The target was lipid A 3-O-deacylase from Rhodanobacteraceae, possibly a single domain of it: MQAAHPATARRRAPCGAVALCALLALGAAPPARAAHLEFSFGRSVTLRHHWTDVAFAEWIGERQPLWKLAWAPAFALGHVDARGDDPRDRLDRTVWLGAGGARLYLWRDLYAGFQLAATAGRTDALSTPYEFVSTLGWQGRHWQLMLRHISNGDFRKPNHGETMLMAGVAF

The starting design was a three-helix minibinder of 83 residues: SDEEFAIWLMLLDAMLSIVEEVESSDIGDDPAAAAALAIELEGEALEDIEERAHHEVSDEEMEEIIERAADKLGRLLEREEDD

The site lay mostly on the target's strands, where Leu145, Leu147 and Leu165 formed a hydrophobic surface with Trp138 and Trp143. Around it were target Arg43, His49 and Trp51, and a loop bearing Trp107, Arg108 and Asp109. All structures and binding effects here were computed, not measured in a laboratory.

Each design was built from and compared with the best so far, called the template. Swapped residues are the binder's, and their contact partners are the target's.

Design 1 combined Ile7Lys and Leu77Ser, replacing residues that rested against His49 and Trp107, respectively. Predicted binding was greatly reduced, and the binder could not be placed reliably. Losing hydrophobic contact on separate helices may have been responsible.

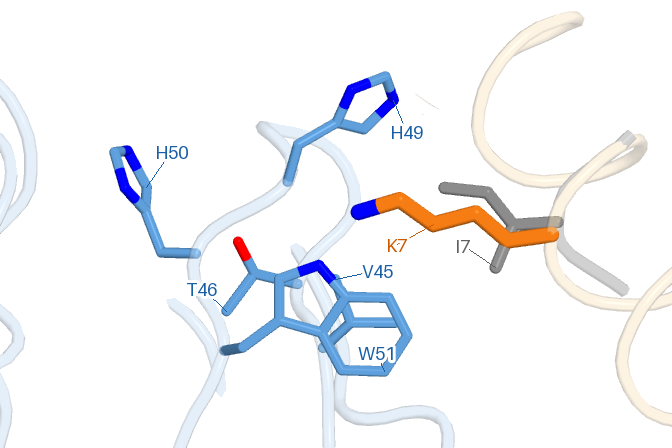
Ile7Lys overlaid on the template's pose near target His49 and Trp51, with the old side chain gray, the new one orange and target residues blue. The close-ups each come from a single predicted structure, whose polar contacts are dashed; the discussion ignores those that don't recur across predictions.

Design 2 made Val19Arg, Glu42Val, Ala53Gly and Glu80Met. Val19 had touched Trp138, Glu42 had hydrogen-bonded to the Ala167 backbone, the Ala53 backbone had bonded to His49, and Glu80 had formed a salt bridge with Arg108. The set was computed to be unfavorable. Arg19 still met Trp138, but those polar links disappeared, which may explain the decline.

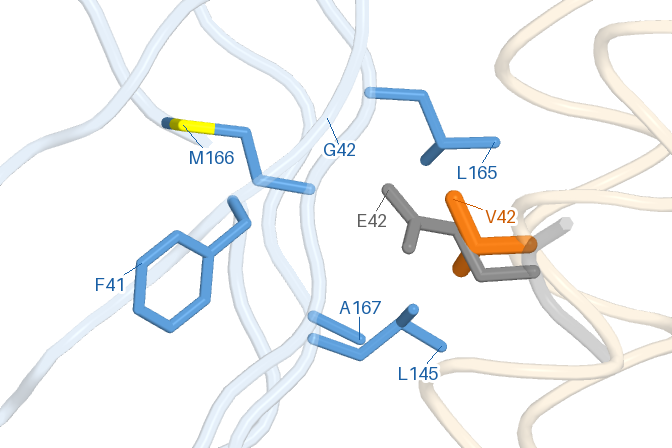
Glu42Val beside target Leu165, Met166 and Ala167.

Design 3 carried Glu4Thr, Val19Ser, Glu23Trp and Ala34Val. Glu4 and Ala34 had only grazed the target, whereas Val19 and Glu23 had lain against Trp138. Predicted binding was reduced. Thr4 and Ser19 made hydrogen bonds and Val34 met Trp143, but Trp23 held no steady contact. Poorer cover of the target's tryptophans possibly outweighed the gains.

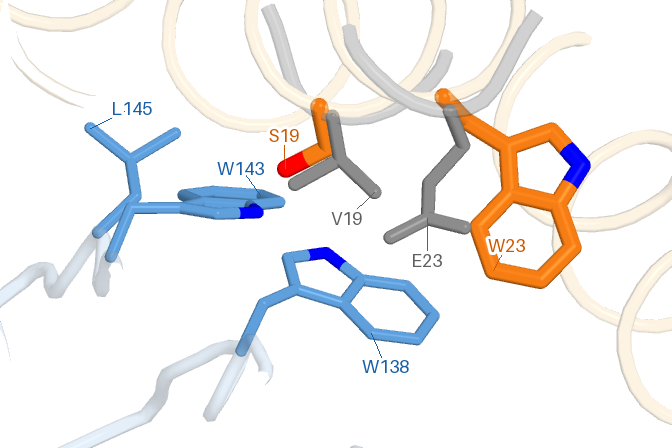
Val19Ser and Glu23Trp near target Trp138 and Trp143.

In design 4, Trp8Gln, Ile39Lys, Ile49Val and Leu77Ala replaced side chains touching Leu147, Phe41, Trp51 and Trp107, respectively. The swaps were predicted to be tolerated but were not kept. Gln8 hydrogen-bonded to Thr163 and Lys39 to the Phe41 backbone, perhaps offsetting lost packing, while Val49 and Ala77 retained their partners.

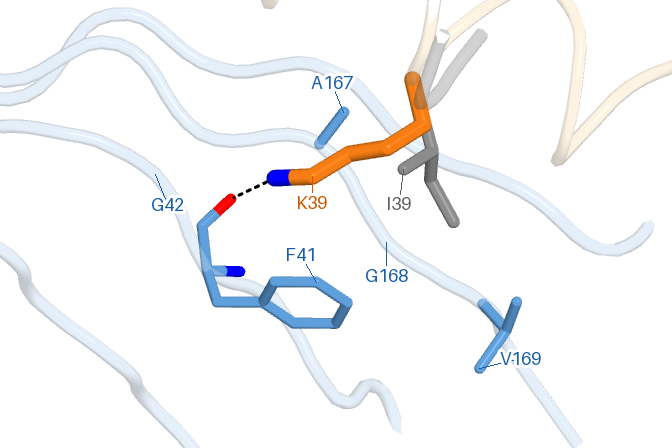
Ile39Lys with target Phe41, Ala167 and Gly168.

Design 5 paired Pro31His, at a loop contact with His142, with Ile39His, where isoleucine had covered Phe41, Ala167 and Gly168. The pair was predicted to be damaging. His31 added contact with Arg141, but His39 scarcely reached Ala167. Unlike lysine, it made no hydrogen bond in exchange for the lost packing, a plausible cause.

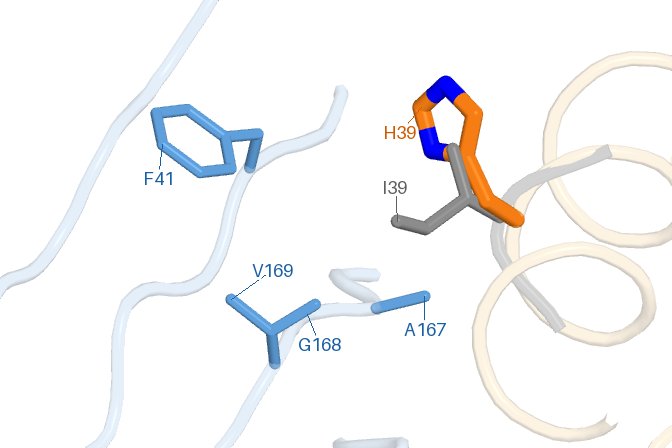
Ile39His near target Phe41 and Ala167.

Design 6 introduced Ala53Leu and Glu80Gln. Ala53 had met His49 through its backbone, and Glu80 had touched Trp107 and paired with Arg108. Predicted binding was improved, and this design became the template. Leu53 kept the backbone bond and added packing against His49, while Gln80 touched Arg108 and Trp138 and hydrogen-bonded to Asp109. A neutral amide may suit a loop carrying both charges, although the larger leucine could equally have supplied the gain.

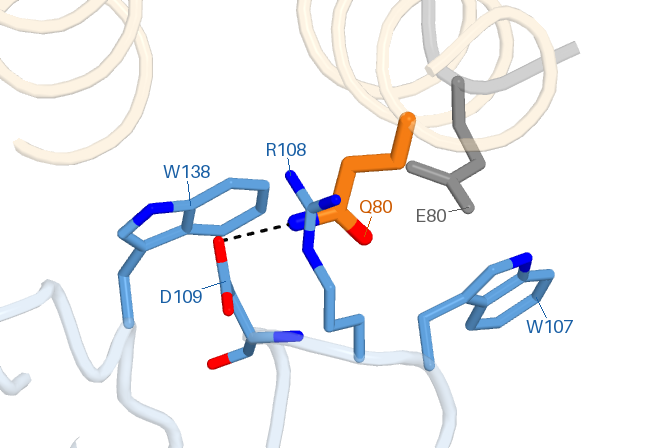
Glu80Gln among target Trp107, Arg108, Asp109 and Trp138.

Design 7 made Glu4Lys, Glu23Phe, Ala35Val and Glu50Tyr. The glutamates had contacted Leu47, Trp138 and Trp51, respectively, and Ala35 had skimmed Trp143. The result was computed to be strongly unfavorable. Lys4 reached Asn159 and His160, and the other new side chains all met tryptophans, although the hydrogen bond to Trp138 was lost. The contacts did not explain so large a decline.

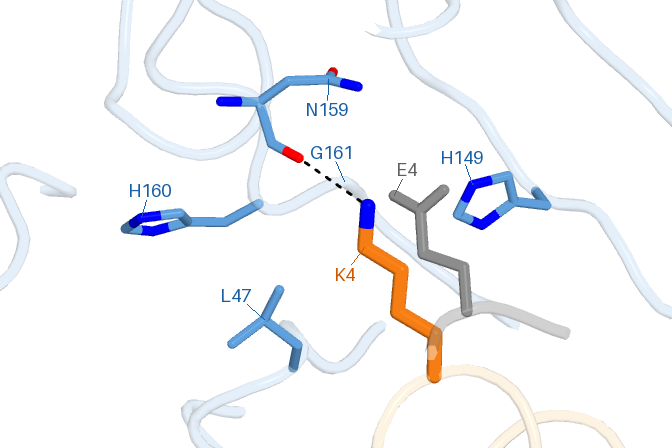
Glu4Lys beside target Leu47, Asn159 and His160.

Design 8 combined Glu4Tyr, at the Leu47 contact, with Glu81Met, at a marginal contact with Trp107. Predicted binding was unchanged, and the template stayed. Tyr4 additionally touched His149 while Met81 remained peripheral, suggesting that these edge positions gained little from more hydrophobic side chains.

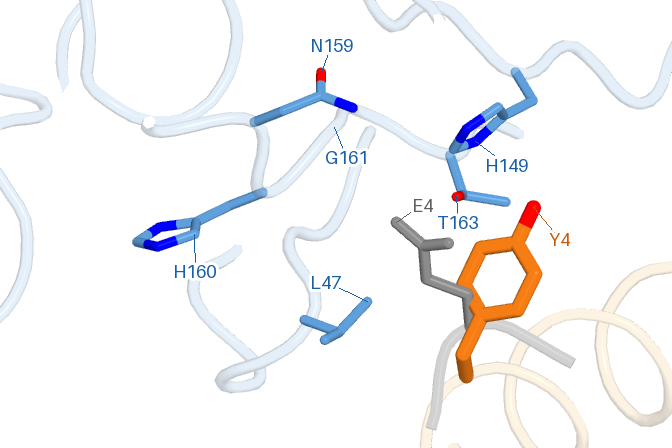
Glu4Tyr with target Leu47 and His149.

Design 9 carried Ile18Val, Ala35Pro, Glu42Asn and Asp83Gln. Ile18 had touched Leu145, Ala35 had hardly reached the target, Glu42 had bonded to the Met166 and Ala167 backbone, and Asp83 had paired with Arg108. The combination was predicted to be advantageous and became the template. Val18 retained Leu145, and Pro35 settled against His142, Trp143 and Val169. Asn42 hydrogen-bonded to the Leu165 backbone, and Gln83 to Arg108. Removing a charge from the hydrophobic face may have helped, but no swap was tested alone.

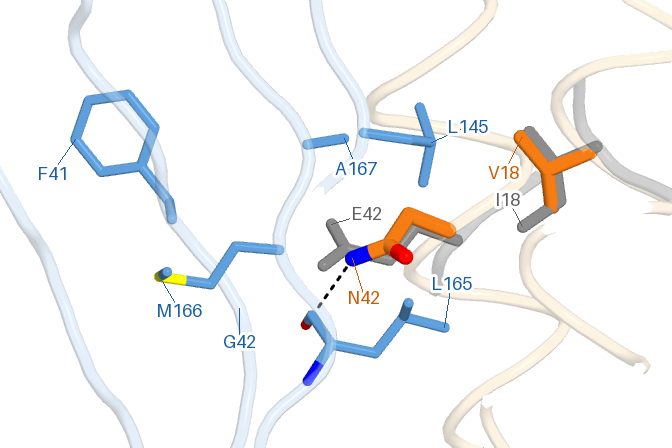
Glu42Asn and Ile18Val near target Leu145 and Leu165.

In design 10, Glu3Asp and Asn42Thr replaced residues hydrogen-bonded to His49 and the Leu165 backbone, respectively. The pair was predicted to be tolerated and was not adopted. Asp3 almost lost contact, and Thr42 lay against Leu145, Leu165 and Ala167 without the backbone bond. Neither hydrogen bond therefore appeared essential.

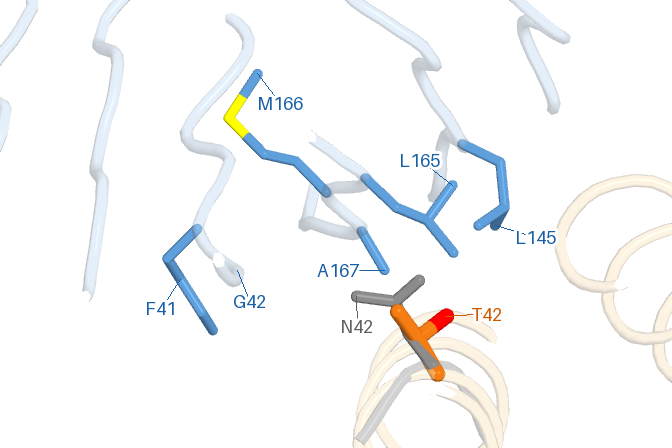
Asn42Thr beside target Leu145, Leu165 and Ala167.

Design 11 joined the same Asn42Thr swap to Pro35Ala, removing the ring that touched His142, Trp143 and Val169. Predicted binding was unchanged, so the template stood. Thr42 packed as before, and Ala35 made only glancing contact, which suggested that proline alone did not account for the gain in design 9.

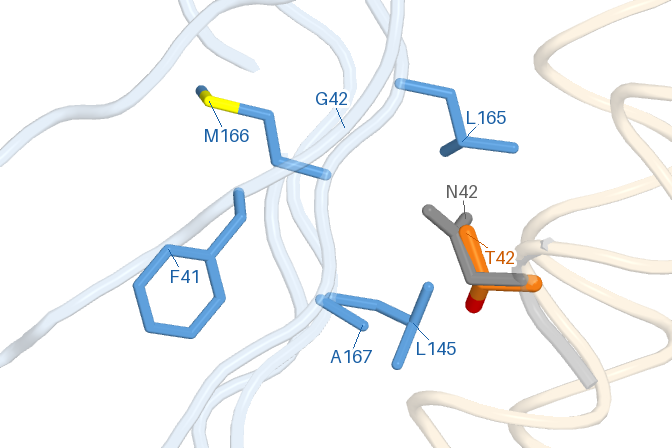
Asn42Thr with target Leu165, Met166 and Ala167.

Design 12 made Glu3Phe, Ala34Val, Ile49Gly and Leu77Phe, at contacts with His49, Trp143, Trp51 and Trp107, respectively. It was predicted to be severely damaging, and no dependable bound arrangement emerged. Glycine, unlike the valine tolerated earlier, may have weakened helix 2 and uncovered target Trp51, though added bulk elsewhere could also have interfered.

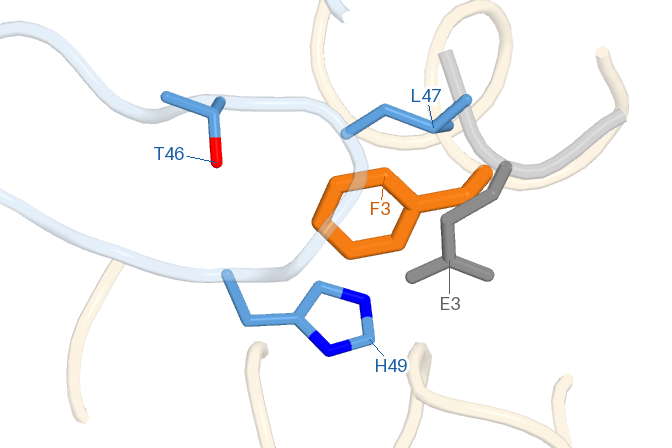
Glu3Phe near target Thr46, Leu47 and His49.

Design 13 combined Leu11Arg, Ala14Ser, Leu77Tyr and Gln80Val. Leu11 had covered Leu147, Thr163 and Leu165, Ala14 had grazed Leu165, Leu77 had touched Trp107, and Gln80 had bonded to Arg108 and Asp109. Predicted binding was sharply reduced. Arg11 and Ser14 both missed Leu165, Tyr77 stayed on Trp107, and Val80 met the loop without hydrogen bonds. Those lost bonds and a bulky cation on the hydrophobic face were both plausible causes.

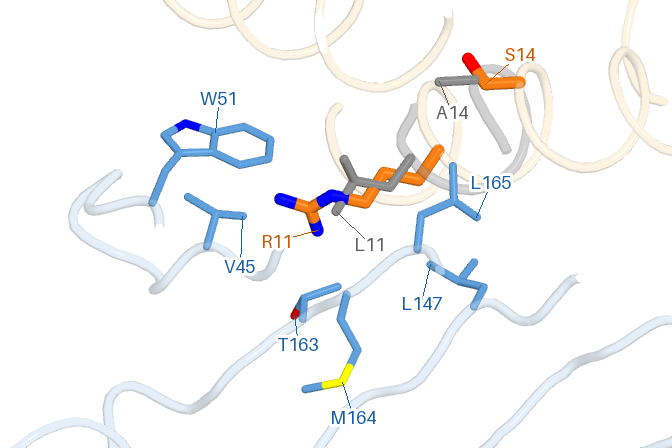
Leu11Arg and Ala14Ser near target Leu147, Thr163 and Leu165.

Design 14 introduced Val19Glu, Glu23Asp, Glu50Met and Leu53Phe. Val19 and Glu23 had lain against Trp138 and Trp143, Glu50 had formed a salt bridge with Arg43, and Leu53 had touched His49 and Trp51. The set was computed to be highly unfavorable, with the binder's placement left uncertain. A new charge against the tryptophans, loss of the salt bridge or crowding by phenylalanine could each have contributed.

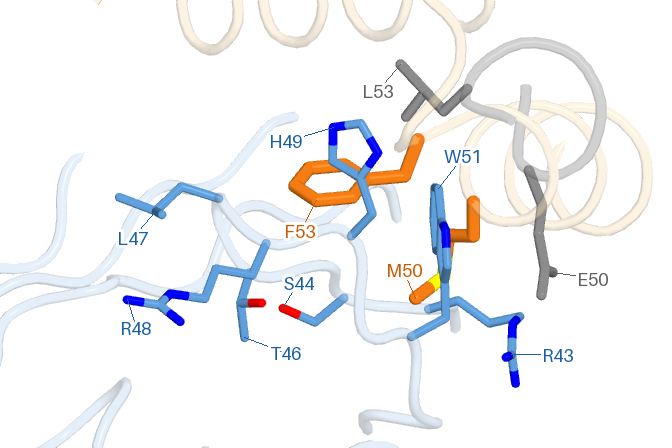
Glu50Met and Leu53Phe overlaid on the template's pose near target Arg43, His49 and Trp51.

Design 15 paired Leu11Glu, at the contact with Leu147, Thr163 and Leu165, with Glu81Leu, at a hydrogen bond to Trp107. Predicted binding was unchanged, and neither swap was kept. Leu81 rested on Trp107, and Glu11, unlike arginine, retained both target leucines. Charge as such thus seemed acceptable at binder position 11.

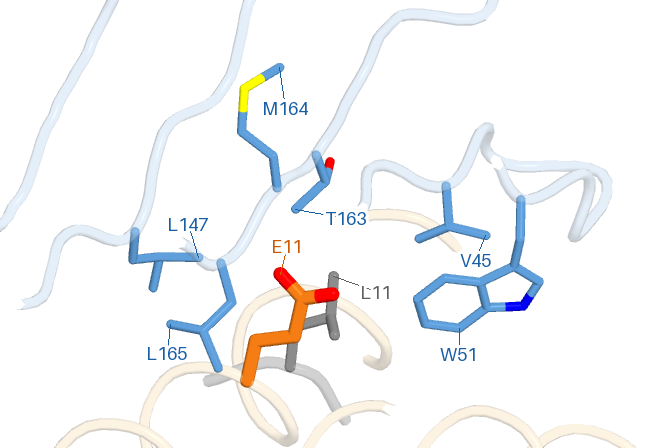
Leu11Glu beside target Leu147 and Leu165.

Design 16 made Met15Leu and Glu23Asp. Met15 had spanned Gly137, Leu145, Leu147 and Leu165, and Glu23 had engaged Trp138 and Trp143. The swaps were predicted to be tolerated, leaving the template in place. Leu15 preserved the leucine contacts and added Met146, while Asp23 lost both tryptophans and remained near the like charge of Asp109. Glu23Asp alone was therefore unlikely to explain design 14.

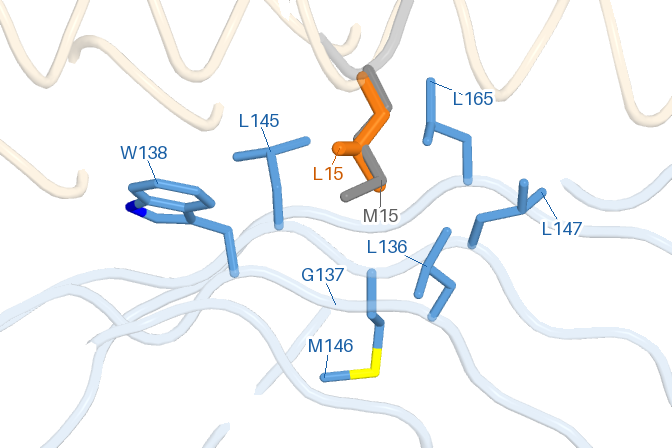
Met15Leu among target Leu145, Met146, Leu147 and Leu165.

In design 17, Val19Ala shortened a side chain touching Trp138, Trp143 and Leu145, and Leu46Val shortened one touching Gly42, Arg43, Trp51 and Leu165. The effect was computed to be neutral, and the swaps were not retained. Ala19 kept Trp138 and Val46 lost only Gly42, so smaller nonpolar residues apparently sufficed.

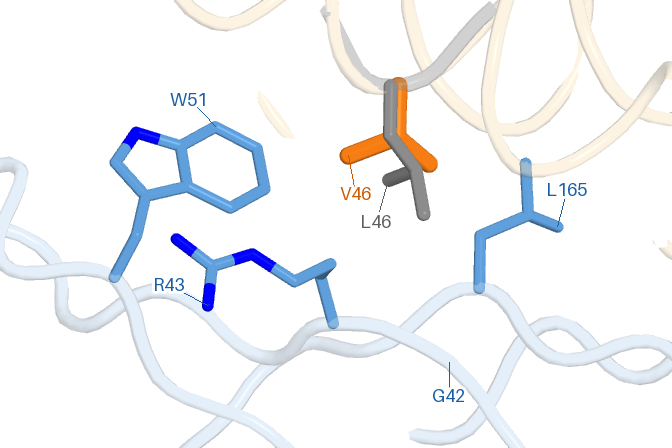
Leu46Val with target Arg43, Trp51 and Leu165.

Design 9 was the best overall, with predicted binding improved over the start and a confidently modelled interface. It carried Ile18Val, Ala35Pro, Glu42Asn, Ala53Leu, Glu80Gln and Asp83Gln: SDEEFAIWLMLLDAMLSVVEEVESSDIGDDPAAAPALAIELNGEALEDIEERLHHEVSDEEMEEIIERAADKLGRLLERQEDQ

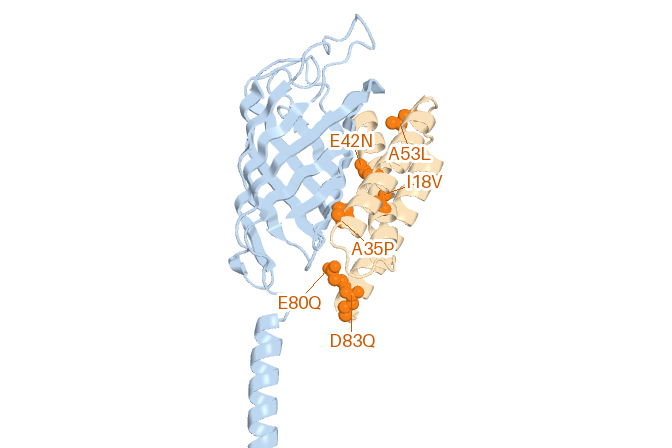
The final complex, with the target pale blue, the binder pale orange and side chains that differ from the start as orange spheres.

Overall, the predictions favored a largely nonpolar helix 1 face, with binder positions 7, 8, 11, 15, 18 and 19 covering the target's leucines and tryptophans. Exact size mattered little at 15 and 19, and Gln8 and Glu11 were tolerated. On helix 2 they favored a small neutral polar residue, asparagine or threonine, at 42, aliphatic side chains at 46 and 49, glutamate at 50 near target Arg43, and leucine at 53 against target His49. On helix 3 they favored leucine or alanine at 77 and a hydrogen-bonding glutamine at 80 beside target Arg108 and Asp109.

Because every design changed several residues, the features to avoid were less certain. Reduced predicted binding accompanied lysine at binder position 7, arginine at 11, polar or charged residues at 19, aromatics at 23 or 77, histidine at 39, glycine within helix 2, and replacement of Glu50.